Interviewer: The target is a bacterial DUF2635 domain-containing protein: MEKPKVPTFTIKPRAGIAVKDPETLEPLKKTGESKPRNTYWLRRVSDGDCTVVEPSTKQTTIKKEAKS

The starting antibody Fv, numbered sequentially along each chain, is: VH: EVQLVQSGAEVKKPGSSVKVSCKASGGSIKYAKLSWVRQAPGQGLEWMGVIRRIYGSTNYAQKFQGRVTITADESTSTAYMELSSLRSEDTAVYYCARIERGKFIFDYWGQGTLVTVSS VL: NFMLTQPHSVSESPGKTVTISCTRSSGFGSGDLLQWYQQRPGSAPTTVIYENSKRASGVPDRFSGSIDSSSNSASLTISGLKTEDEADYYCQSFDIYTQLYVFGGGTKLTVL

Predicted complex (target, then binder):
């Protein structure tokens, strides 16, 4: 259960692009999904096929509170 | 055997703009990323930005945001870098370089273009 | 984003081993990939090491790369130094969050 894990990140495909997971053969959901931060997915981000979904915990919350 | 051939050296005045071209031959660069890297005399490599040819999307180093524009013309297999509001600190050799789709390395480099900014 | 810091210069005698360091300001996490380039005077850079430790085609076995995550550093090691190894060496990485490529400041290797 508690074994070392490859870090993950949440990524989504560029609009209009189908990006397949090479292990599941399923395309990424348009809204994004968590994937291992491995060379394959890093390449997809570098090429612009996918983007990293910004984790919106600290910075976004602070901005909303400051506005109100 | 991709070759990247850049336009010739230029001498510019402060406040003007320069546009350097980079033409690819000997292979397709349609799906590659094209990047510009500069090197001031006696200094290190400084990454400026990239264009992803397939999407036309760009990313620029913060230092150059607002002054640099990278474009590409697929019909001529040519990329361009335009740097505006030139100052003496912009004197450098400007390289174009290719990053193959699916890679992180700058695997082909142009010969470099010297841009001299002097009053 | 992050910065890559290299020593300004290193020197060593022919036949000996030198190590050039590259330290990342935010640290090297799993999946961070680092490249090394060699640049001789008057020439464009060429790839020596890619993806942390893989040698580019035609690069001799005496060039090797490694990552030490505990010290947030990468190393380019050149054994059996030759005078032809005298060059500037740059590390480079990609920031997936900003989609920026980052070069280190460069290290001048002198073979004395």
């Amino acid at each position: 259960m508690e074994k070392p894990k490859v870090p993950t990140f949440t990524i989504k495909p560029r609009a209009g692009i189908a990006v397949k997971d090479p292990e599941t053969l399923e395309p990424l959901k348009k809204t994004g999904e968590s994937k291992p931060r491995n060379t394959y997915w890093l390449r997809r981000v570098s090429d612009g096929d996918c983007t990293v979904v910004e984790p919106s915990t600290k910075q976004t919350t602070i901005k909303k509170e400051a506005k109100s | 055997e991709v070759q990247l051939v850049q336009s010739g050296a230029e001498v510019k005045k402060p406040g003007s703009s320069v546009k350097v071209s980079c033409k690819a031959s000997g292979g397709s660069i349609k799906y590659a990323k094209l990047s510009w890297v500069r090197q001031a005399p006696g200094q290190g490599l400084e990454w400026m930005g990239v264009i992803r040819r397939i999407y036309g999307s760009t990313n620029y180093a913060q230092k150059f945001q607002g002054r640099v524009t990278i474009t590409a013309d697929e019909s001529t297999s040519t990329a361009y870098m335009e740097l505006s509001s030139l100052r003496s600190e912009d004197t450098a050799v400007y390289y174009c370089a290719r990053i193959e789709r699916g890679k992180f390395i700058f695997d082909y480099w142009g010969q470099g273009t010297l841009v001299t900014v002097s009053s | 984003n992050f910065m890559l810091t290299q020593p300004h210069s290193v020197s060593e005698s022919p036949g000996k081993t030198v190590t050039i360091s590259c330290t990342r300001s935010s640290g090297f996490g799993s999946g961070d990939l680092l490249q090394w380039y060699q640049q001789r005077p008057g020439s464009a850079p060429t790839t020596v090491i890619y993806e942390n430790s893989k040698r580019a085609s035609g690069v001799p076995d005496r060039f090797s790369g490694s990552i030490d995550s505990s010290s947030n550093s990468a190393s380019l090691t050149i054994s059996g130094l030759k005078t032809e190894d005298e060059a500037d060496y740059y590390c480079q990485s990609f920031d997936i969050y900003t989609q920026l490529y980052v070069f280190g400041g460069g290290t001048k290797l002198t073979v004395l």

Designer: All structures and binding effects here are computed and would need confirming by experiment.

Interviewer: With H: and L: marking the heavy and light chains, and target residues unprefixed, what does H:Tyr55→His do?

Designer: Predicted affinity holds steady, so the start remains the incumbent, the best design so far. In CDR-H2, the tyrosine lies against Arg14, Ile17, Gly48 and Asp49, hydrogen-bonding to the last. The smaller histidine keeps Arg14 and Gly48 and bonds to the Asp47 backbone instead. New contacts elsewhere, including a backbone hydrogen bond from H:Lys103 to Ser46, may offset the losses.

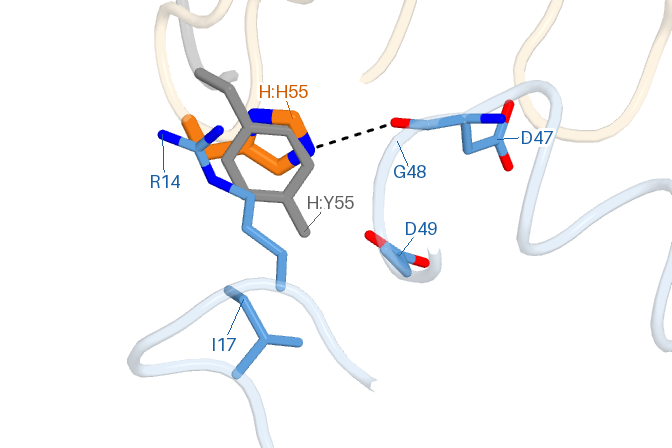
H:Tyr55→His is shown with the old side chain gray, the new one orange, and target residues Arg14, Ile17, Asp47, Gly48 and Asp49 blue. Throughout, dashed lines are the polar contacts of just the one model drawn; the discussion ignores those that don't recur across predictions.

Interviewer: What about H:Arg101→Leu + L:Ser30→Pro + L:Gly31→Val?

Designer: Predicted affinity is about the same, and the incumbent stays. In CDR-H3, a salt bridge to Asp49 gives way to leucine packing against Asp47. In CDR-L1, proline rests on Arg37 and Leu42 but loses serine's backbone hydrogen bond, while valine finds no lasting partner. The antibody also shifts, so individual effects are hard to separate.

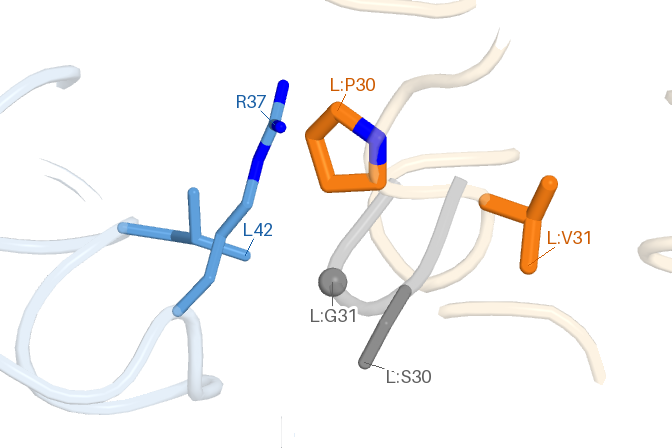
L:Ser30→Pro + L:Gly31→Val appear near Arg37 and Leu42, with the old binder overlaid on the new pose.

Interviewer: And H:Ser57→Thr?

Designer: It leaves predicted affinity level and is not kept. This CDR-H2 serine hydrogen-bonds to Arg14, which the branched threonine only grazes. That suggests the bond contributes little.

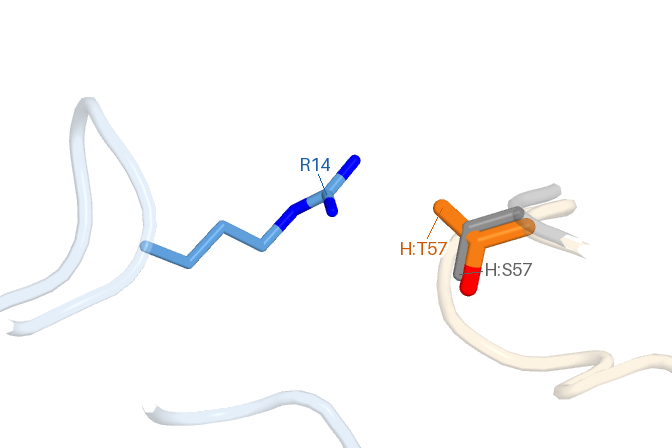
H:Ser57→Thr is shown beside Arg14.

Interviewer: How does H:Arg101→Glu fare?

Designer: Predicted affinity falls, so arginine stays. The mutation reverses the charge that pairs with Asp49, and repulsion from Asp47 and Asp49 is plausible. The variant cannot be placed reliably on the target, though, so its contacts are unknown.

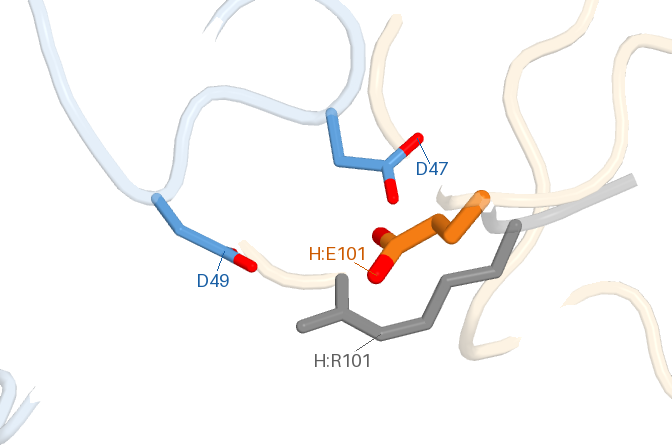
H:Arg101→Glu is overlaid on the earlier design's pose, near Asp47 and Asp49.

Interviewer: What happens with L:Leu33→Glu?

Designer: Predicted affinity rises sharply, and this becomes the incumbent. The CDR-L1 leucine only brushes Thr39, whereas glutamate forms a salt bridge with Arg43, which already pairs with L:Glu51. Giving that arginine a second acidic partner probably explains the gain, which comes despite L:Tyr101 losing its hydrogen bond to Ser46 and L:Ile96 losing contact with Arg37.

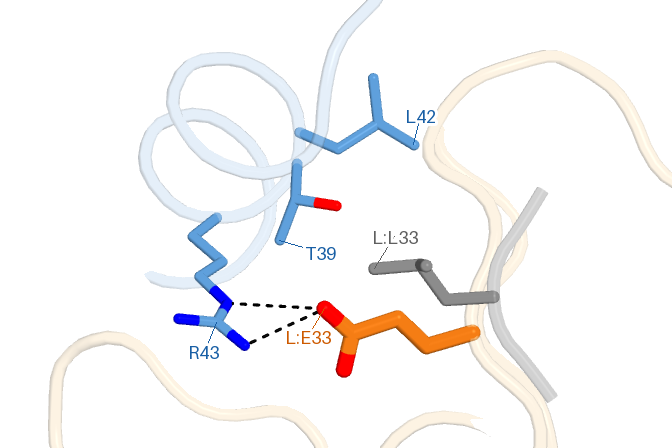
L:Leu33→Glu is shown with Thr39, Leu42 and Arg43.

Interviewer: What does L:Phe94→Tyr do?

Designer: It brings a fall in predicted affinity and is dropped. The CDR-L3 phenylalanine sits against Val45 and Ser46 on the target's helix, while tyrosine keeps only Ser46. The added hydroxyl may fit poorly beside the nonpolar valine.

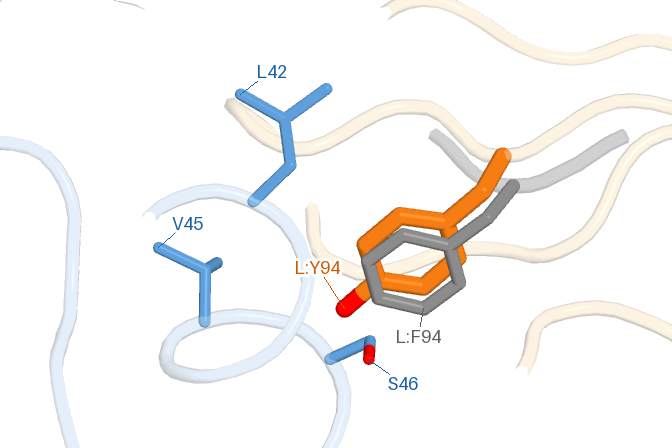
L:Phe94→Tyr appears with Leu42, Val45 and Ser46.

Interviewer: And the trial of H:Arg53→Pro + H:Phe104→Leu + L:Tyr97→Asn?

Designer: Predicted affinity hardly moves, so the incumbent stands. Heavy position 53 has no stable contact either way. Leucine gives up most of phenylalanine's packing on Leu42, Arg43 and Ser46, and asparagine most of tyrosine's on Val52 and Pro55. The pose shifts, and L:Glu33 gains contact with Thr39. A flat result could conceal opposing effects.

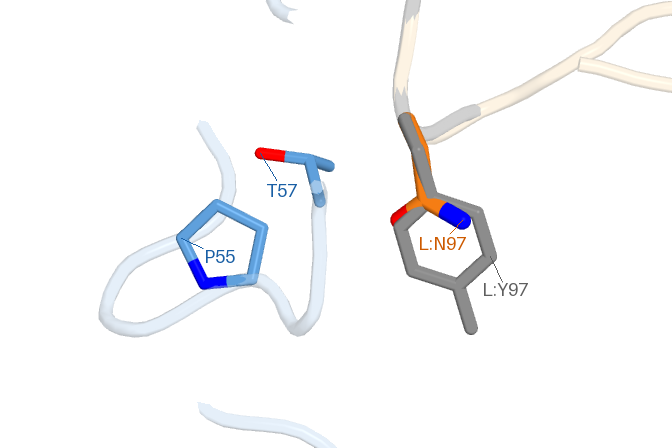
L:Tyr97→Asn appears near Pro55 and Thr57, with the old binder overlaid on the new pose.

Interviewer: What about H:Arg101→Asn?

Designer: Predicted affinity falls steeply, and arginine is retained. The variant has no dependable pose. In this incumbent the arginine merely skims Asp47, so contacts don't explain the loss. Since leucine is tolerated in combination, nonpolar side-chain bulk may matter here, perhaps for loop shape.

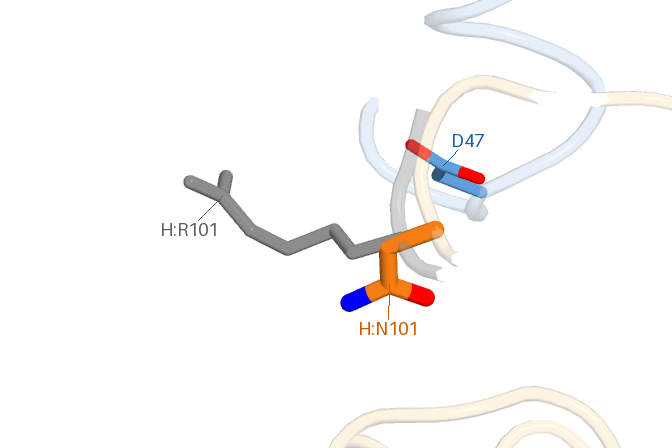
H:Arg101→Asn is shown beside Asp47.

Interviewer: How does H:Gly102→Pro + L:Gly29→Asn + L:Gly31→Lys compare?

Designer: A large fall in predicted affinity rules it out. In the incumbent, the H:Gly102 backbone hydrogen-bonds to Arg43 and Asp47, the L:Gly31 backbone bonds to Thr39, and L:Gly29 lightly touches Arg37. The variant's placement is uncertain. Glycines may let these loops approach closely, but no single mutation can be blamed.

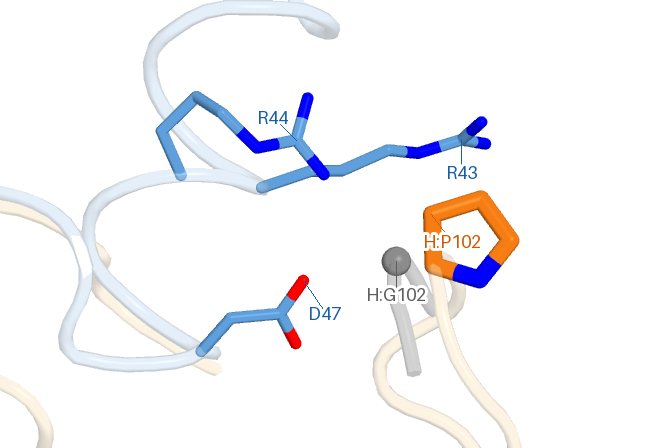
H:Gly102→Pro is overlaid on the earlier design's pose, near Arg43, Arg44 and Asp47.

Interviewer: And L:Asp32→Gly?

Designer: Predicted affinity falls a long way, so aspartate stays. Its salt bridge from CDR-L1 to Arg37 disappears, leaving glycine in faint contact with Leu42, and L:Ser30 loses a hydrogen bond to the Arg37 backbone. The aspartate seems to anchor this stretch to the target's loop.

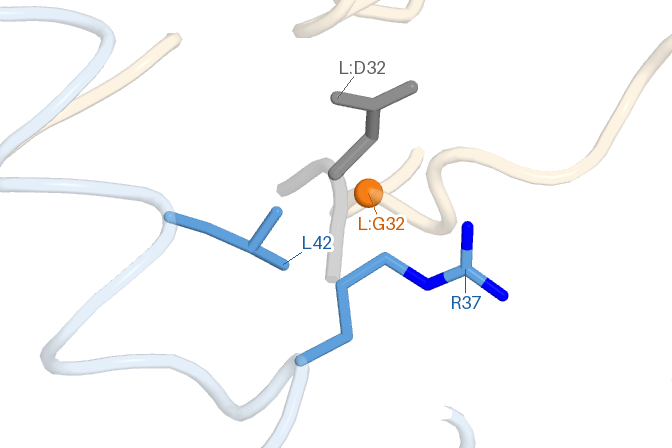
L:Asp32→Gly is shown with Arg37 and Leu42.

Interviewer: What comes of L:Tyr97→Trp?

Designer: Here predicted affinity falls, and tyrosine remains in CDR-L3. Tryptophan preserves the packing on Val52 and Pro55 and adds Glu54, so the contacts offer no clear reason. Touching more of the target is not necessarily an advantage.

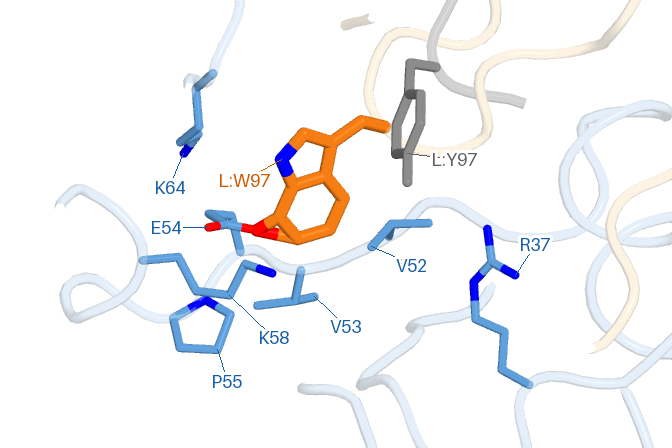
L:Tyr97→Trp appears among residues including Val52, Glu54 and Pro55.

Interviewer: What about H:Arg52→Ile + L:Ser30→Glu + L:Tyr97→Asn?

Designer: With these, predicted affinity falls, and the incumbent stands. Isoleucine keeps the CDR-H2 contact with Asp47 but cannot make arginine's hydrogen bond to the Ser46 backbone. Glutamate trades Pro7 for Val6 and Asn38 and retains one of two hydrogen bonds to Arg37. Asparagine lets go of Val52 and Pro55. Any of these could contribute.

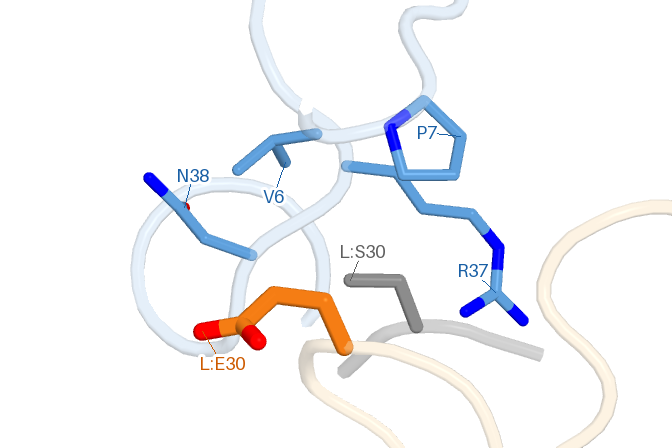
L:Ser30→Glu is shown with Val6, Pro7, Arg37 and Asn38.

Interviewer: And H:Arg52→Thr + L:Gly31→Gln + L:Glu33→His?

Designer: Predicted affinity falls heavily, and none is kept. Threonine scarcely reaches Asp47, glutamine loses the backbone bond to Thr39, and histidine lies against Thr39 without bridging to Arg43. H:Lys33 also loses its salt bridge to Asp47. Two missing charge pairs are a plausible cause, though the trial isolates neither.

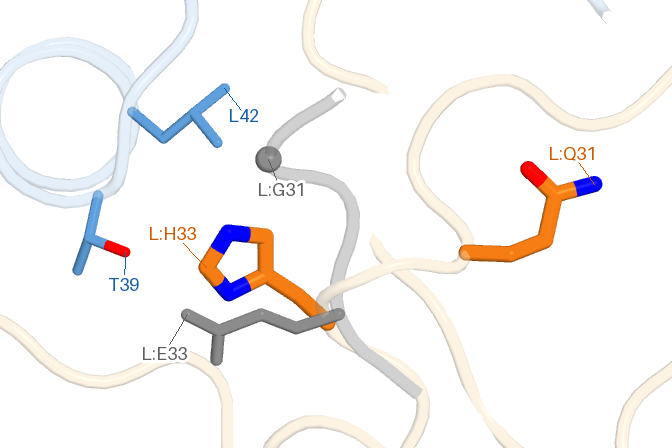
L:Gly31→Gln + L:Glu33→His appear near Thr39 and Leu42, with the old binder overlaid on the new pose.

Interviewer: What does H:Phe104→Leu do alone?

Designer: Predicted affinity rises, making this the incumbent. The CDR-H3 ring covers Leu42, Arg43 and Ser46, whereas leucine just grazes Ser46. L:Glu33 gains packing on Thr39, and L:Tyr97 leaves Pro55. A smaller residue may let its neighbours settle against the helix, but leucine's own contacts don't account for the gain.

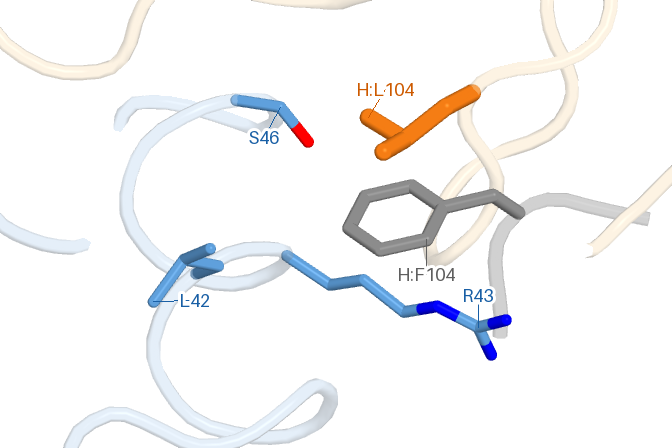
H:Phe104→Leu is shown with Leu42, Arg43 and Ser46.

Interviewer: How about H:Arg52→Ile + H:Gly56→Asp + L:Ile96→Val?

Designer: There is a rise in predicted affinity, and all three join the incumbent. In CDR-L3, valine keeps Phe9, Leu42 and Val52 and adds Val45, perhaps fitting that hydrophobic patch better. H:Ile52 retains Asp47 without the bond to Ser46, and heavy position 56 has no consistent contact before or after. L:Tyr97 gains a hydrogen bond to Arg37. The credit belongs to the combination.

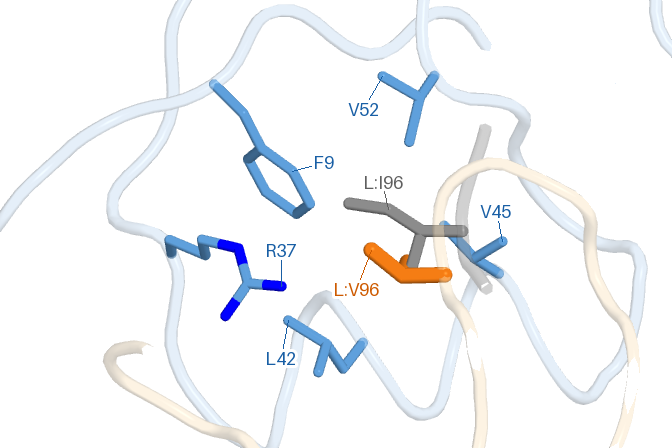
L:Ile96→Val appears with Phe9, Arg37, Leu42, Val45 and Val52.

Interviewer: What happens with L:Asp32→Gln?

Designer: Predicted affinity falls, so it is set aside. Neutral glutamine only brushes Arg37 and Leu42, and both the salt bridge and the L:Ser30 backbone bond to Arg37 are lost. Together with the glycine result, this suggests the negative charge matters.

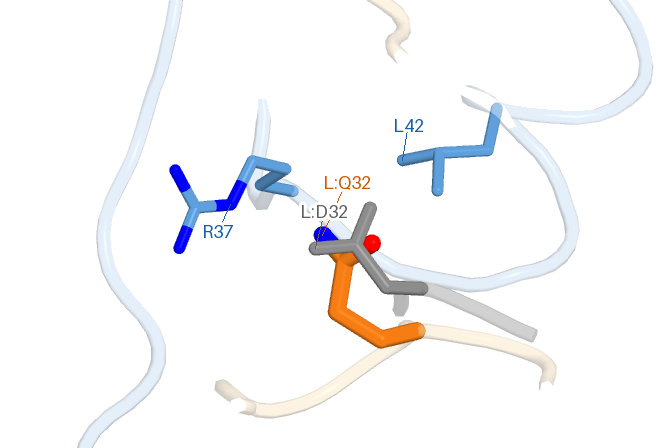
L:Asp32→Gln is shown with Arg37 and Leu42.

Interviewer: And L:Ser30→Arg?

Designer: Predicted affinity is essentially unchanged, and serine stays. Arginine keeps Pro7 and its own backbone bond to Arg37, exchanging serine's other hydrogen bond for packing on Val6 and Arg37. The trade appears even.

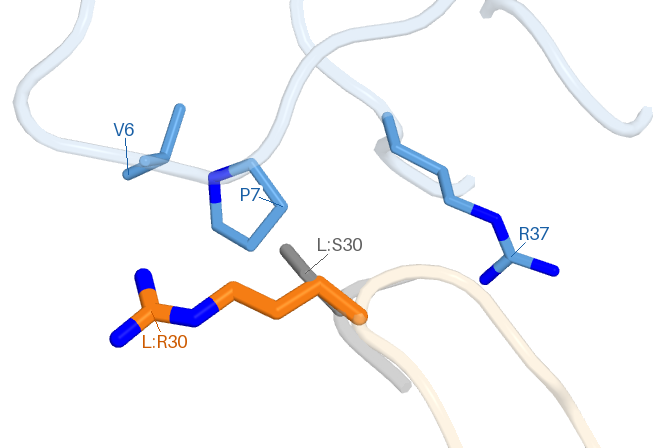
L:Ser30→Arg appears beside Val6, Pro7 and Arg37.

Interviewer: Which design ranks best overall?

Designer: The one carrying L:Leu33→Glu + H:Phe104→Leu + H:Arg52→Ile + H:Gly56→Asp + L:Ile96→Val. Its predicted affinity is far above the start's, and its interface is modelled with confidence.

Its sequence is: VH: EVQLVQSGAEVKKPGSSVKVSCKASGGSIKYAKLSWVRQAPGQGLEWMGVIIRIYDSTNYAQKFQGRVTITADESTSTAYMELSSLRSEDTAVYYCARIERGKLIFDYWGQGTLVTVSS VL: NFMLTQPHSVSESPGKTVTISCTRSSGFGSGDELQWYQQRPGSAPTTVIYENSKRASGVPDRFSGSIDSSSNSASLTISGLKTEDEADYYCQSFDVYTQLYVFGGGTKLTVL

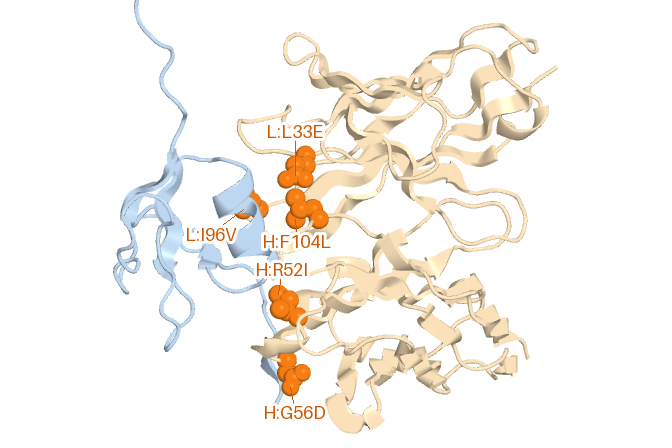
The whole final complex shows the target in pale blue and the binder in pale orange, with side chains that differ from the start as orange spheres.

Interviewer: What does this target want from a binder?

Designer: Above all, the predictions favor acidic side chains facing its arginines: L:Asp32 at Arg37, and L:Glu33 alongside L:Glu51 at Arg43. They also favor nonpolar packing, with L:Val96 on the patch of Phe9, Leu42, Val45 and Val52, flanked by L:Phe94 and L:Tyr97, and leucine over phenylalanine at heavy position 104.

On the target's acidic side, H:Lys33 pairs with Asp47, the H:Gly102 backbone bonds to it, and H:Tyr55 bonds to Asp49. Heavy positions 55 and 57 and light position 30 allow some variation.

The predictions argue against neutralizing L:Asp32 or L:Glu33, putting glutamate or asparagine at heavy position 101, enlarging the aromatics at light positions 94 and 97, or replacing H:Gly102, L:Gly29 and L:Gly31 together.